# Antibody variants against a Halorhodospira WGR domain-containing protein

The starting design was an antibody Fv set against a WGR domain-containing protein from Halorhodospira. Nothing was measured in a lab: all structures and outcomes were computed.

Target: MHMNKKTEKGELWYNVEVREDLFDAAVLVCRWGKVGSLGRQGPSKPFPSMRAAEDEQIRIIEQKERLGYELESR

Starting design: VH: QVQLVQSGAEVKKPGSSVKVSCKASGYFFFFDGFHWVRQAPGQGLEWIGWINLYDGEIEYNEKFKGKATITADESTNTAYMELSSLRSEDTAVYYCARSEFVVSLQYWGQGTLVTVSS VL: DIQMTQSPSTLSASVGDRVTITCRSSQSLLSSFGRYQVEWYQQKPGKAPKLLIYKASNRASGVPARFSGSGSGTEFTLTISSLQPDDFATYYCFQGLKVPDTFGQGTKVEVK

Predicted structure:
């Protein structure tokens, strides 16, 4: 899921993804940066199920919405 | 088990500054951040700001911009809040708090009383 | 900023009473995922606040079943079905939908 936030110094992006993994039931990964930059990727987090990873994905998105990020409507 | 331990009470003169620490121990989900909340004597709770150690994002209540500076040291799992240009109305108990997986402010420090008097 | 207005400011009650505290927000507290970003906290003198209810209606771990939360849109309630001696305290609602996060002004529940 991908988010954007407009600021005085330009536009920021934030991405939260979950996927099934060979060694763990699910993995959550965040990336972020300025629009037009390569950005950064944080450490991945394993979860015991896709449901648990999706619950954390939703929580992270709600936290970023609280900070003024908006989900892309796609 | 998660525990937040704050630095001890401070008595300060007007015009000075103070730095309150909040050391976290125990298991944490790494997407959580540190919140700072104050409570003036006999008054309600007031959110000051927040820092996220995972991505470094910081937000302040506009009321406290220029008054409060929030920082953290990831290596010691410690958050800090510095209050500058202290006035008597800055007298309050200052709490740190952290969220857990599905809740906002699950874990609270014991509070740090900052008293500003001449 | 989102204002959170609690009523009543003070409530006198006896052990065994049903207690209801209301919180109204200046705008909807619904997230993009259909969850209300509303929490209720209990605070006793000299102590840090304690989380009771999150996402409007979910009890936090270790919170007695007599505590419940409900509401939607801009109106939310905390209910104590049968007040116990341990429940005399100050209660705060809280919104975490948009910075700055805000608390209600508090409701003191005291002995009648």
């Amino acid at each position: 899921m991908h988010m954007n936030k407009k600021t005085e110094k330009g536009e920021l992006w934030y991405n939260v993804e979950v996927r099934e993994d060979l060694f763990d039931a699910a993995v959550l990964v965040c990336r972020w940066g300025k629009v037009g930059s390569l950005g950064r990727q944080g450490p991945s987090k394993p979860f015991p199920s896709m449901r648990a990873a999706e619950d954390e994905q939703i929580r992270i998105i709600e936290q970023k919405e609280r900070l003024g990020y908006e989900l892309e409507s796609r | 088990q998660v525990q937040l331990v704050q630095s001890g009470a401070e008595v300060k003169k007007p015009g000075s500054s103070v730095k309150v620490s909040c050391k976290a121990s125990g298991y944490f989900f790494f997407f959580d951040g540190f919140h700072w909340v104050r409570q003036a004597p006999g008054q309600g709770l007031e959110w000051i700001g927040w820092i996220n150690l995972y991505d470094g994002e910081i937000e302040y209540n506009e009321k406290f911009k220029g008054k409060a500076t929030i920082t953290a040291d990831e290596s010691t799992n410690t958050a800090y809040m510095e209050l500058s240009s202290l006035r008597s109305e800055d007298t309050a108990v200052y709490y740190c708090a952290r969220s857990e997986f599905v809740v906002s402010l699950q874990y609270w420090g014991q509070g740090t009383l900052v008293t500003v008097s001449s | 900023d989102i204002q959170m207005t609690q009523s009543p400011s003070t409530l006198s009650a006896s052990v065994g009473d049903r207690v209801t505290i209301t919180c109204r927000s200046s705008q909807s507290l619904l997230s993009s995922f259909g969850r209300y970003q509303v929490e209720w906290y209990q605070q006793k003198p000299g102590k840090a606040p304690k989380l009771l209810i999150y996402k409007a209606s979910n009890r936090a771990s270790g919170v007695p079943a007599r505590f419940s939360g409900s509401g939607s849109g801009t109106e939310f309630t905390l209910t104590i079905s049968s007040l116990q001696p341990d429940d005399f305290a100050t209660y705060y609602c809280f919104q975490g939908l948009k910075v700055p996060d805000t608390f209600g002004q508090g409701t003191k529940v005291e002995v009648k």

Numbering runs sequentially along each chain. The Fv straddled the target helix that includes I58 to L67. Heavy-chain CDR-H1 and CDR-H2 reached the neighboring strands, while light-chain CDR-L1 gathered polar side chains around target E62, and CDR-L3 met target R66. Each variant was built on the reference, the best design up to then, and compared with it.

## 1. Heavy-chain F31L

F31L left predicted binding about the same. In CDR-H1, the phenylalanine had rested against target L28, C30 and I60, whereas leucine reached only I60. Heavy-chain E57 also gained a hydrogen bond to target Y69. Full coverage of this hydrophobic patch seemed dispensable.

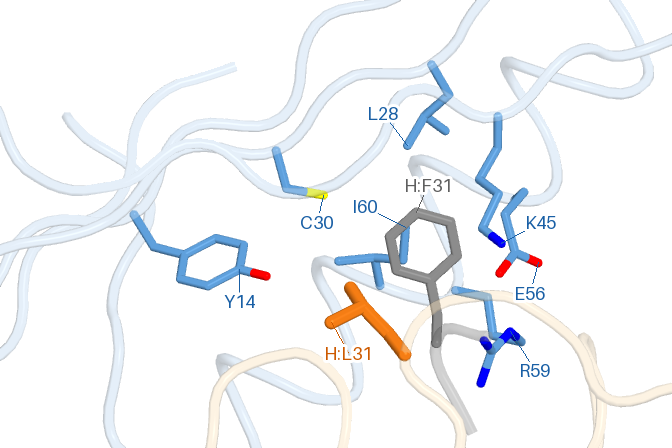
Heavy-chain F31L near target L28, C30 and I60, with the old side chain gray, the new one orange and target residues blue. In every panel, a dashed line is a polar contact in that particular model; some don't hold up in repeat predictions, and the text doesn't count them.

## 2. Light-chain F33D

The calculation strongly disfavored F33D. This CDR-L1 ring had nestled among target M1, I58, I61, E62 and L71. The variant could not be placed reliably, so its contacts were unknown, but a carboxylate would probably suit neither the hydrophobic residues nor the acidic E62.

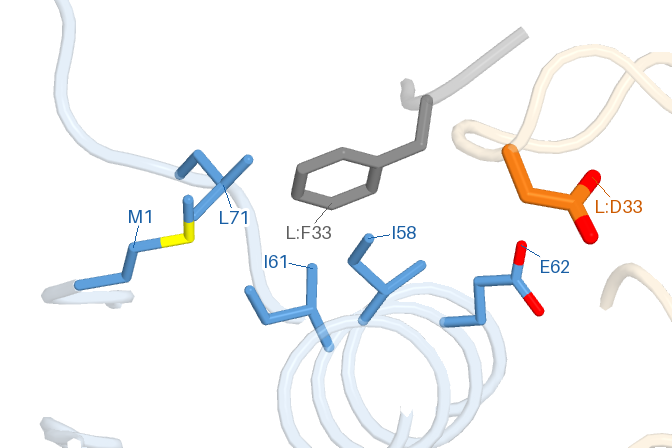
Light-chain F33D with target M1, I58, I61, E62 and L71.

## 3. Heavy-chain F31H

With F31H, the prediction hardly moved. Histidine kept target C30 and I60, gave up L28, and leaned against Y14 while hydrogen-bonding to it. Heavy-chain E57 lost its salt bridge to target K5. The site appeared to accept a polar ring too.

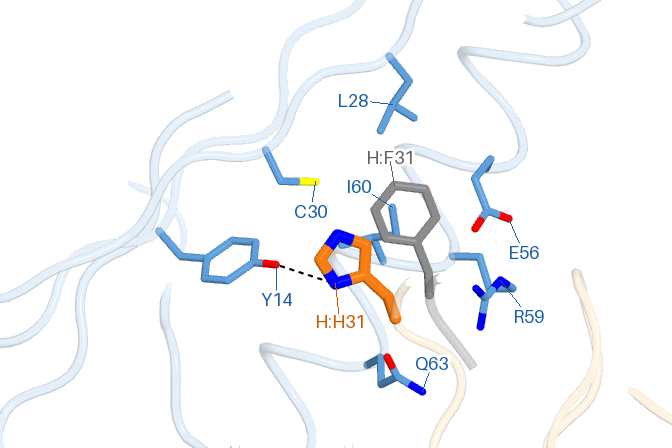
Heavy-chain F31H near target Y14, L28, C30 and I60.

## 4. Light-chain F33M

F33M was predicted to bind about as tightly as the reference. Methionine held the ring's contacts with target M1, I58, I61 and E62, missing only L71. Light-chain S32 added a backbone hydrogen bond to target E65, and heavy-chain E57 let go of target K5. Set beside aspartate, this suggested that hydrophobic character mattered more than aromaticity.

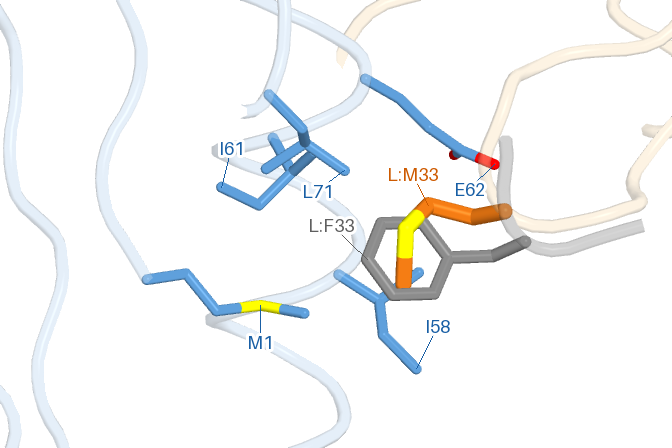
Light-chain F33M among target M1, I58, I61, E62 and L71.

## 5. Heavy-chain E57R

E57R was predicted to bind more weakly. The CDR-H2 glutamate had formed salt bridges with target K5 and K64 and touched L67. Arginine traded these for a hydrogen bond and packing with Y69, while the heavy-chain F31 backbone bonded to target Q63. Losing the K5 bridge had been tolerated earlier, so the likelier cost was losing both bridges or bringing positive charge near the lysines.

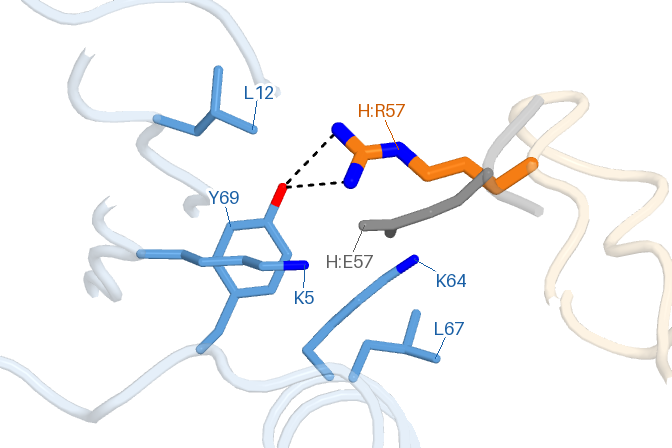
Heavy-chain E57R with target K5, K64, L67 and Y69.

## 6. Light-chain Q37M

The calculation was indifferent to Q37M. In CDR-L1, a hydrogen bond to target E62 became a packing contact, and light-chain K55 lost its salt bridge to the same glutamate. E62 may have had enough other polar partners to spare these.

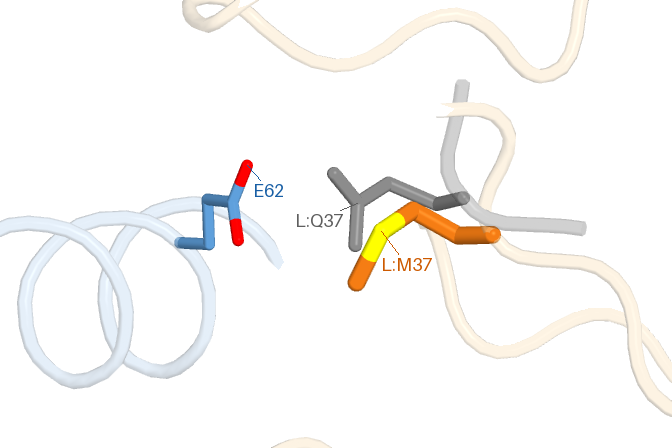
Light-chain Q37M beside target E62.

## 7. Heavy-chain F31G and light-chain D101G

Heavy-chain F31G with light-chain D101G was heavily disfavored, and no dependable binding arrangement emerged. The glycines removed both the ring lying against target L28, C30 and I60 and the CDR-L3 carboxylate paired with target R66. They may also have loosened their loops. Neither edit was tried alone, so the cost could not be apportioned.

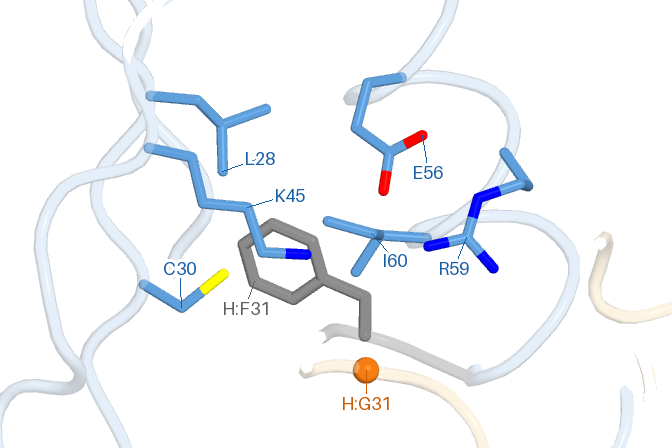
Heavy-chain F31G near target L28, C30 and I60.

## 8. Heavy-chain S99E/V103N

S99E/V103N was predicted to bind more tightly and became the reference. Both positions lie in CDR-H3, where the serine had only grazed target R59 and the valine had made no lasting contact. Glutamate now hydrogen-bonded to target Q63, and asparagine lay against R59, bonding to its side chain and backbone. Heavy-chain F31 gained a backbone bond to Q63, while heavy-chain E57 lost its bridge to target K64.

Polar groups able to reach this polar face of the helix plausibly explained the gain, though neither edit could be credited separately.

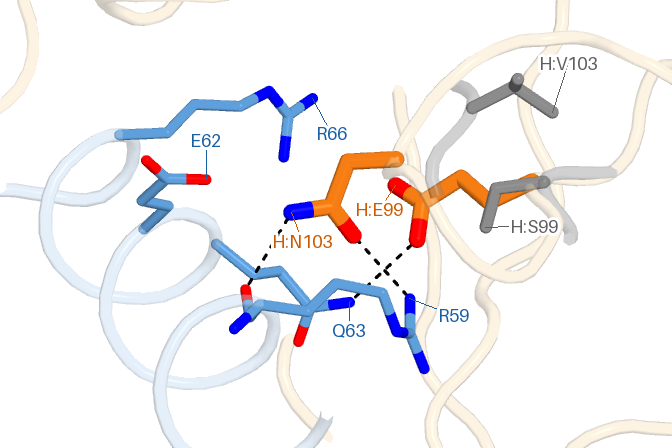
Heavy-chain S99E/V103N near target R59 and Q63, with the old binder laid onto the new pose.

## 9. Heavy-chain F30L

F30L made little difference to the prediction. The CDR-H1 phenylalanine had lain along target K45, but leucine found no regular partner, and neighboring heavy-chain F31 lost touch with target E56. These contacts apparently contributed little.

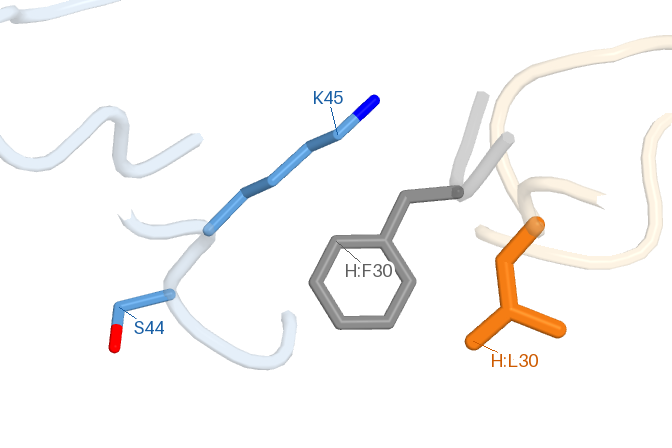
Heavy-chain F30L beside target S44 and K45.

## 10. Heavy-chain D55Y and light-chain F33W

Together, heavy-chain D55Y and light-chain F33W were predicted to bind far more weakly. The CDR-H2 aspartate had hydrogen-bonded to target Y14, contacted Y14 and W32, and formed a salt bridge with K64. Tyrosine merely rested against Y14 and K64. Tryptophan kept target M1 and I58 but lost I61 and L71.

Heavy-chain E57 regained its K64 bridge, but heavy-chain F31, N52 and Y54 lost contacts with target L28, Q63 and W32, respectively. Either larger ring might have fitted poorly.

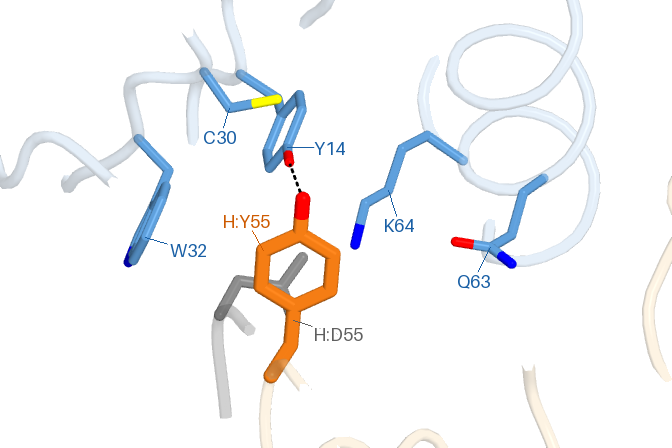
Heavy-chain D55Y with target Y14, W32 and K64.

## 11. Light-chain L97I/D101S

L97I/D101S came out level with the reference. In CDR-L3, isoleucine only skimmed target E65 and R66, as leucine had, and serine gave up the salt bridge to R66. Heavy-chain E99 formed its own bridge to that arginine, perhaps compensating. Among other shifts, heavy-chain E57 recovered target K64 and light-chain Q37 lost its bond to target E62.

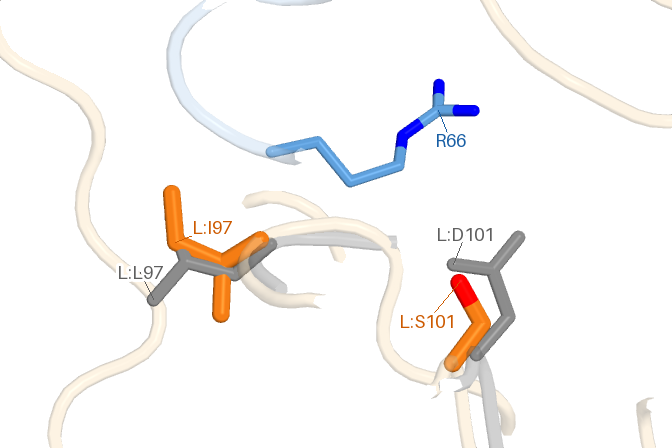
Light-chain L97I/D101S near target R66.

## 12. Light-chain S32D/R35K

Predicted binding fell sharply with S32D/R35K. In CDR-L1, the serine's hydrogen bond to target E65 gave way to a carboxylate pressed against that glutamate. Lysine kept the arginine's charge but not its salt bridge to target E62. Heavy-chain F31 also lost target L28, K45 and E56. Repulsion between the acids was a plausible cause, although the pair did not isolate it.

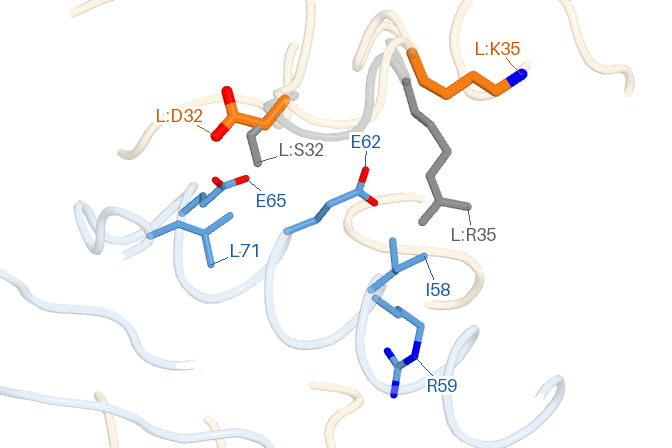
Light-chain S32D/R35K near target E62 and E65.

## 13. Heavy-chain F29Q and light-chain G96D

Heavy-chain F29Q plus light-chain G96D was neither favored nor disfavored. In CDR-H1, glutamine turned a glancing contact with target K45 into a hydrogen bond. In CDR-L3, aspartate stayed as marginal to target R66 as glycine had been, forming no salt bridge despite its complementary charge.

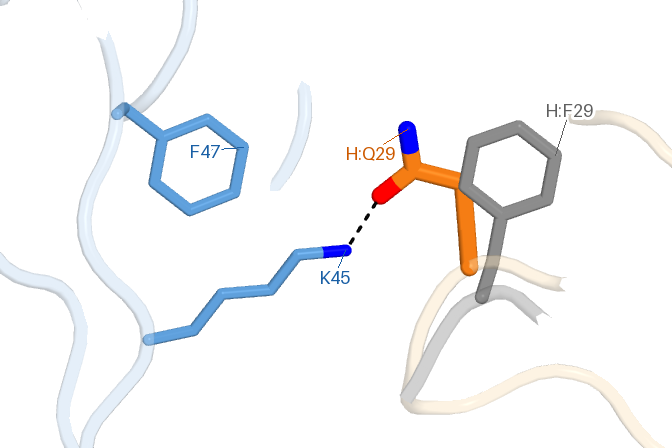
Heavy-chain F29Q near target K45 and F47.

## 14. Light-chain L97R

The calculation favored L97R, which became the reference. Like leucine, arginine only brushed target E65 and R66, so the contacts did not explain the gain. Longer-range attraction to the acidic part of the helix was one untested possibility.

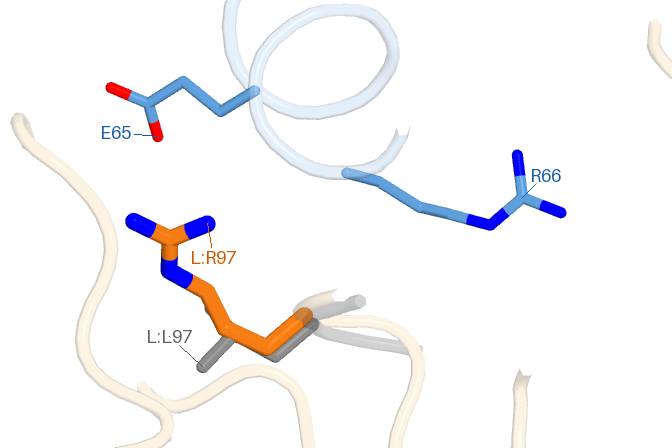
Light-chain L97R near target E65 and R66.

## 15. Light-chain R35N

R35N was predicted to bind much as the reference did. Asparagine replaced the salt bridge to target E62 with a hydrogen bond and close packing. Light-chain F33 gained contact with E62, while light-chain K55 lost its bridge to it. A positive charge therefore seemed unnecessary at light-chain position 35.

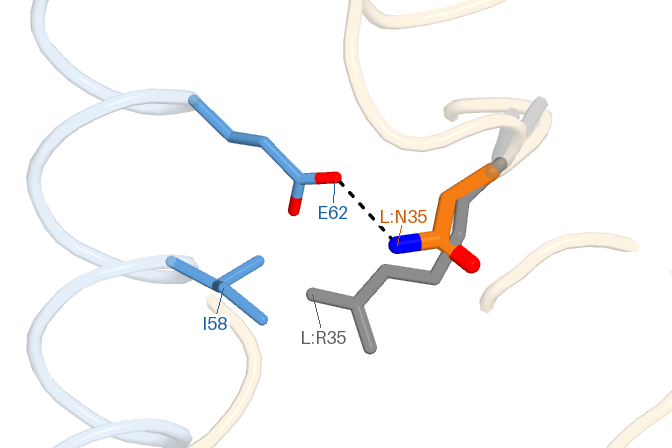
Light-chain R35N near target I58 and E62.

## 16. Light-chain G96S

No clear change in predicted binding followed G96S. Serine, like glycine, stayed at the fringe of target R66. Heavy-chain Y54 bonded to the target C30 backbone, and heavy-chain V102 met target R59. Meanwhile, heavy-chain E59, E99 and N103 lost polar links to target K5, Q63 and the R59 backbone, respectively. These shifts may have offset one another.

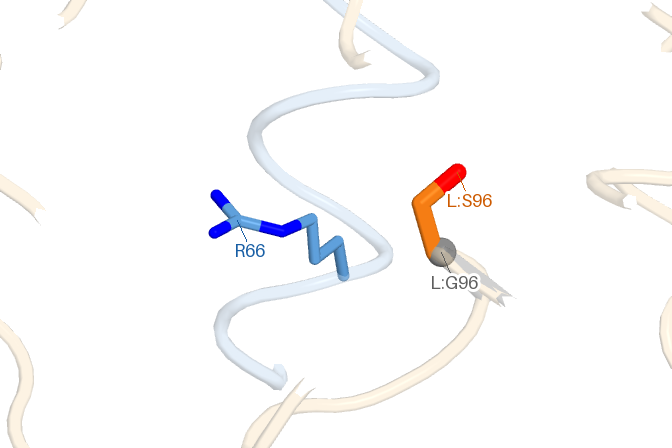
Light-chain G96S near target R66.

## 17. Heavy-chain D32F and light-chain R35N

Combining heavy-chain D32F with light-chain R35N left the prediction essentially unchanged. The CDR-H1 aspartate, originally paired with target R59, was by now hardly in contact with it, which may explain why a ring lying against R59 was tolerated. Asparagine again exchanged the target E62 salt bridge for a hydrogen bond and packing.

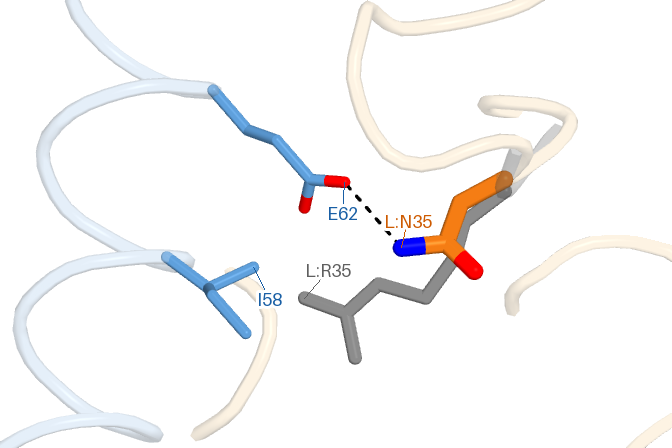
Light-chain R35N with target I58 and E62.

## The resulting design

The best design was variant 14, carrying heavy-chain S99E/V103N and light-chain L97R. It was predicted to bind far more tightly than the start, with a confidently modelled interface.

Final design: VH: QVQLVQSGAEVKKPGSSVKVSCKASGYFFFFDGFHWVRQAPGQGLEWIGWINLYDGEIEYNEKFKGKATITADESTNTAYMELSSLRSEDTAVYYCAREEFVNSLQYWGQGTLVTVSS VL: DIQMTQSPSTLSASVGDRVTITCRSSQSLLSSFGRYQVEWYQQKPGKAPKLLIYKASNRASGVPARFSGSGSGTEFTLTISSLQPDDFATYYCFQGRKVPDTFGQGTKVEVK

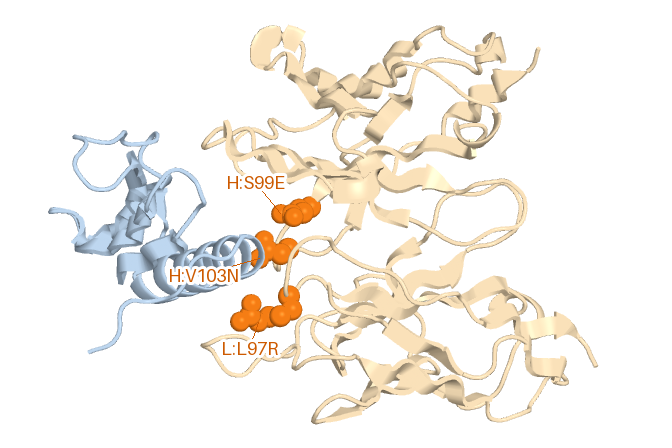
The final complex, with the target pale blue, the binder pale orange and side chains that differ from the start as orange spheres.

## What the predictions favor

The predictions favor a hydrophobic side chain, phenylalanine or methionine, at light-chain position 33 against target M1, I58 and I61. Along the helix they favor polar partners: heavy-chain E99 and N103 together for target Q63 and R59, hydrogen-bond donors in CDR-L1 for target E62 and E65, and an acid, such as light-chain D101, for target R66. Arginine is preferred at light-chain position 97, for unclear reasons.

In CDR-H2, the modelled interface rests on acidic heavy-chain D55, E57 and E59 near target K5 and K64, with aromatic heavy-chain W50 against target L67 and heavy-chain Y54 against target C30, W32 and P43. Neither aromatic was varied.

The calculation argues against aspartate at light-chain position 33 and arginine at heavy-chain position 57. Paired edits also suggest avoiding an acid beside target E65, larger rings at heavy-chain 55 and light-chain 33, and glycines at heavy-chain 31 and light-chain 101, though those edits were disfavored only in combination.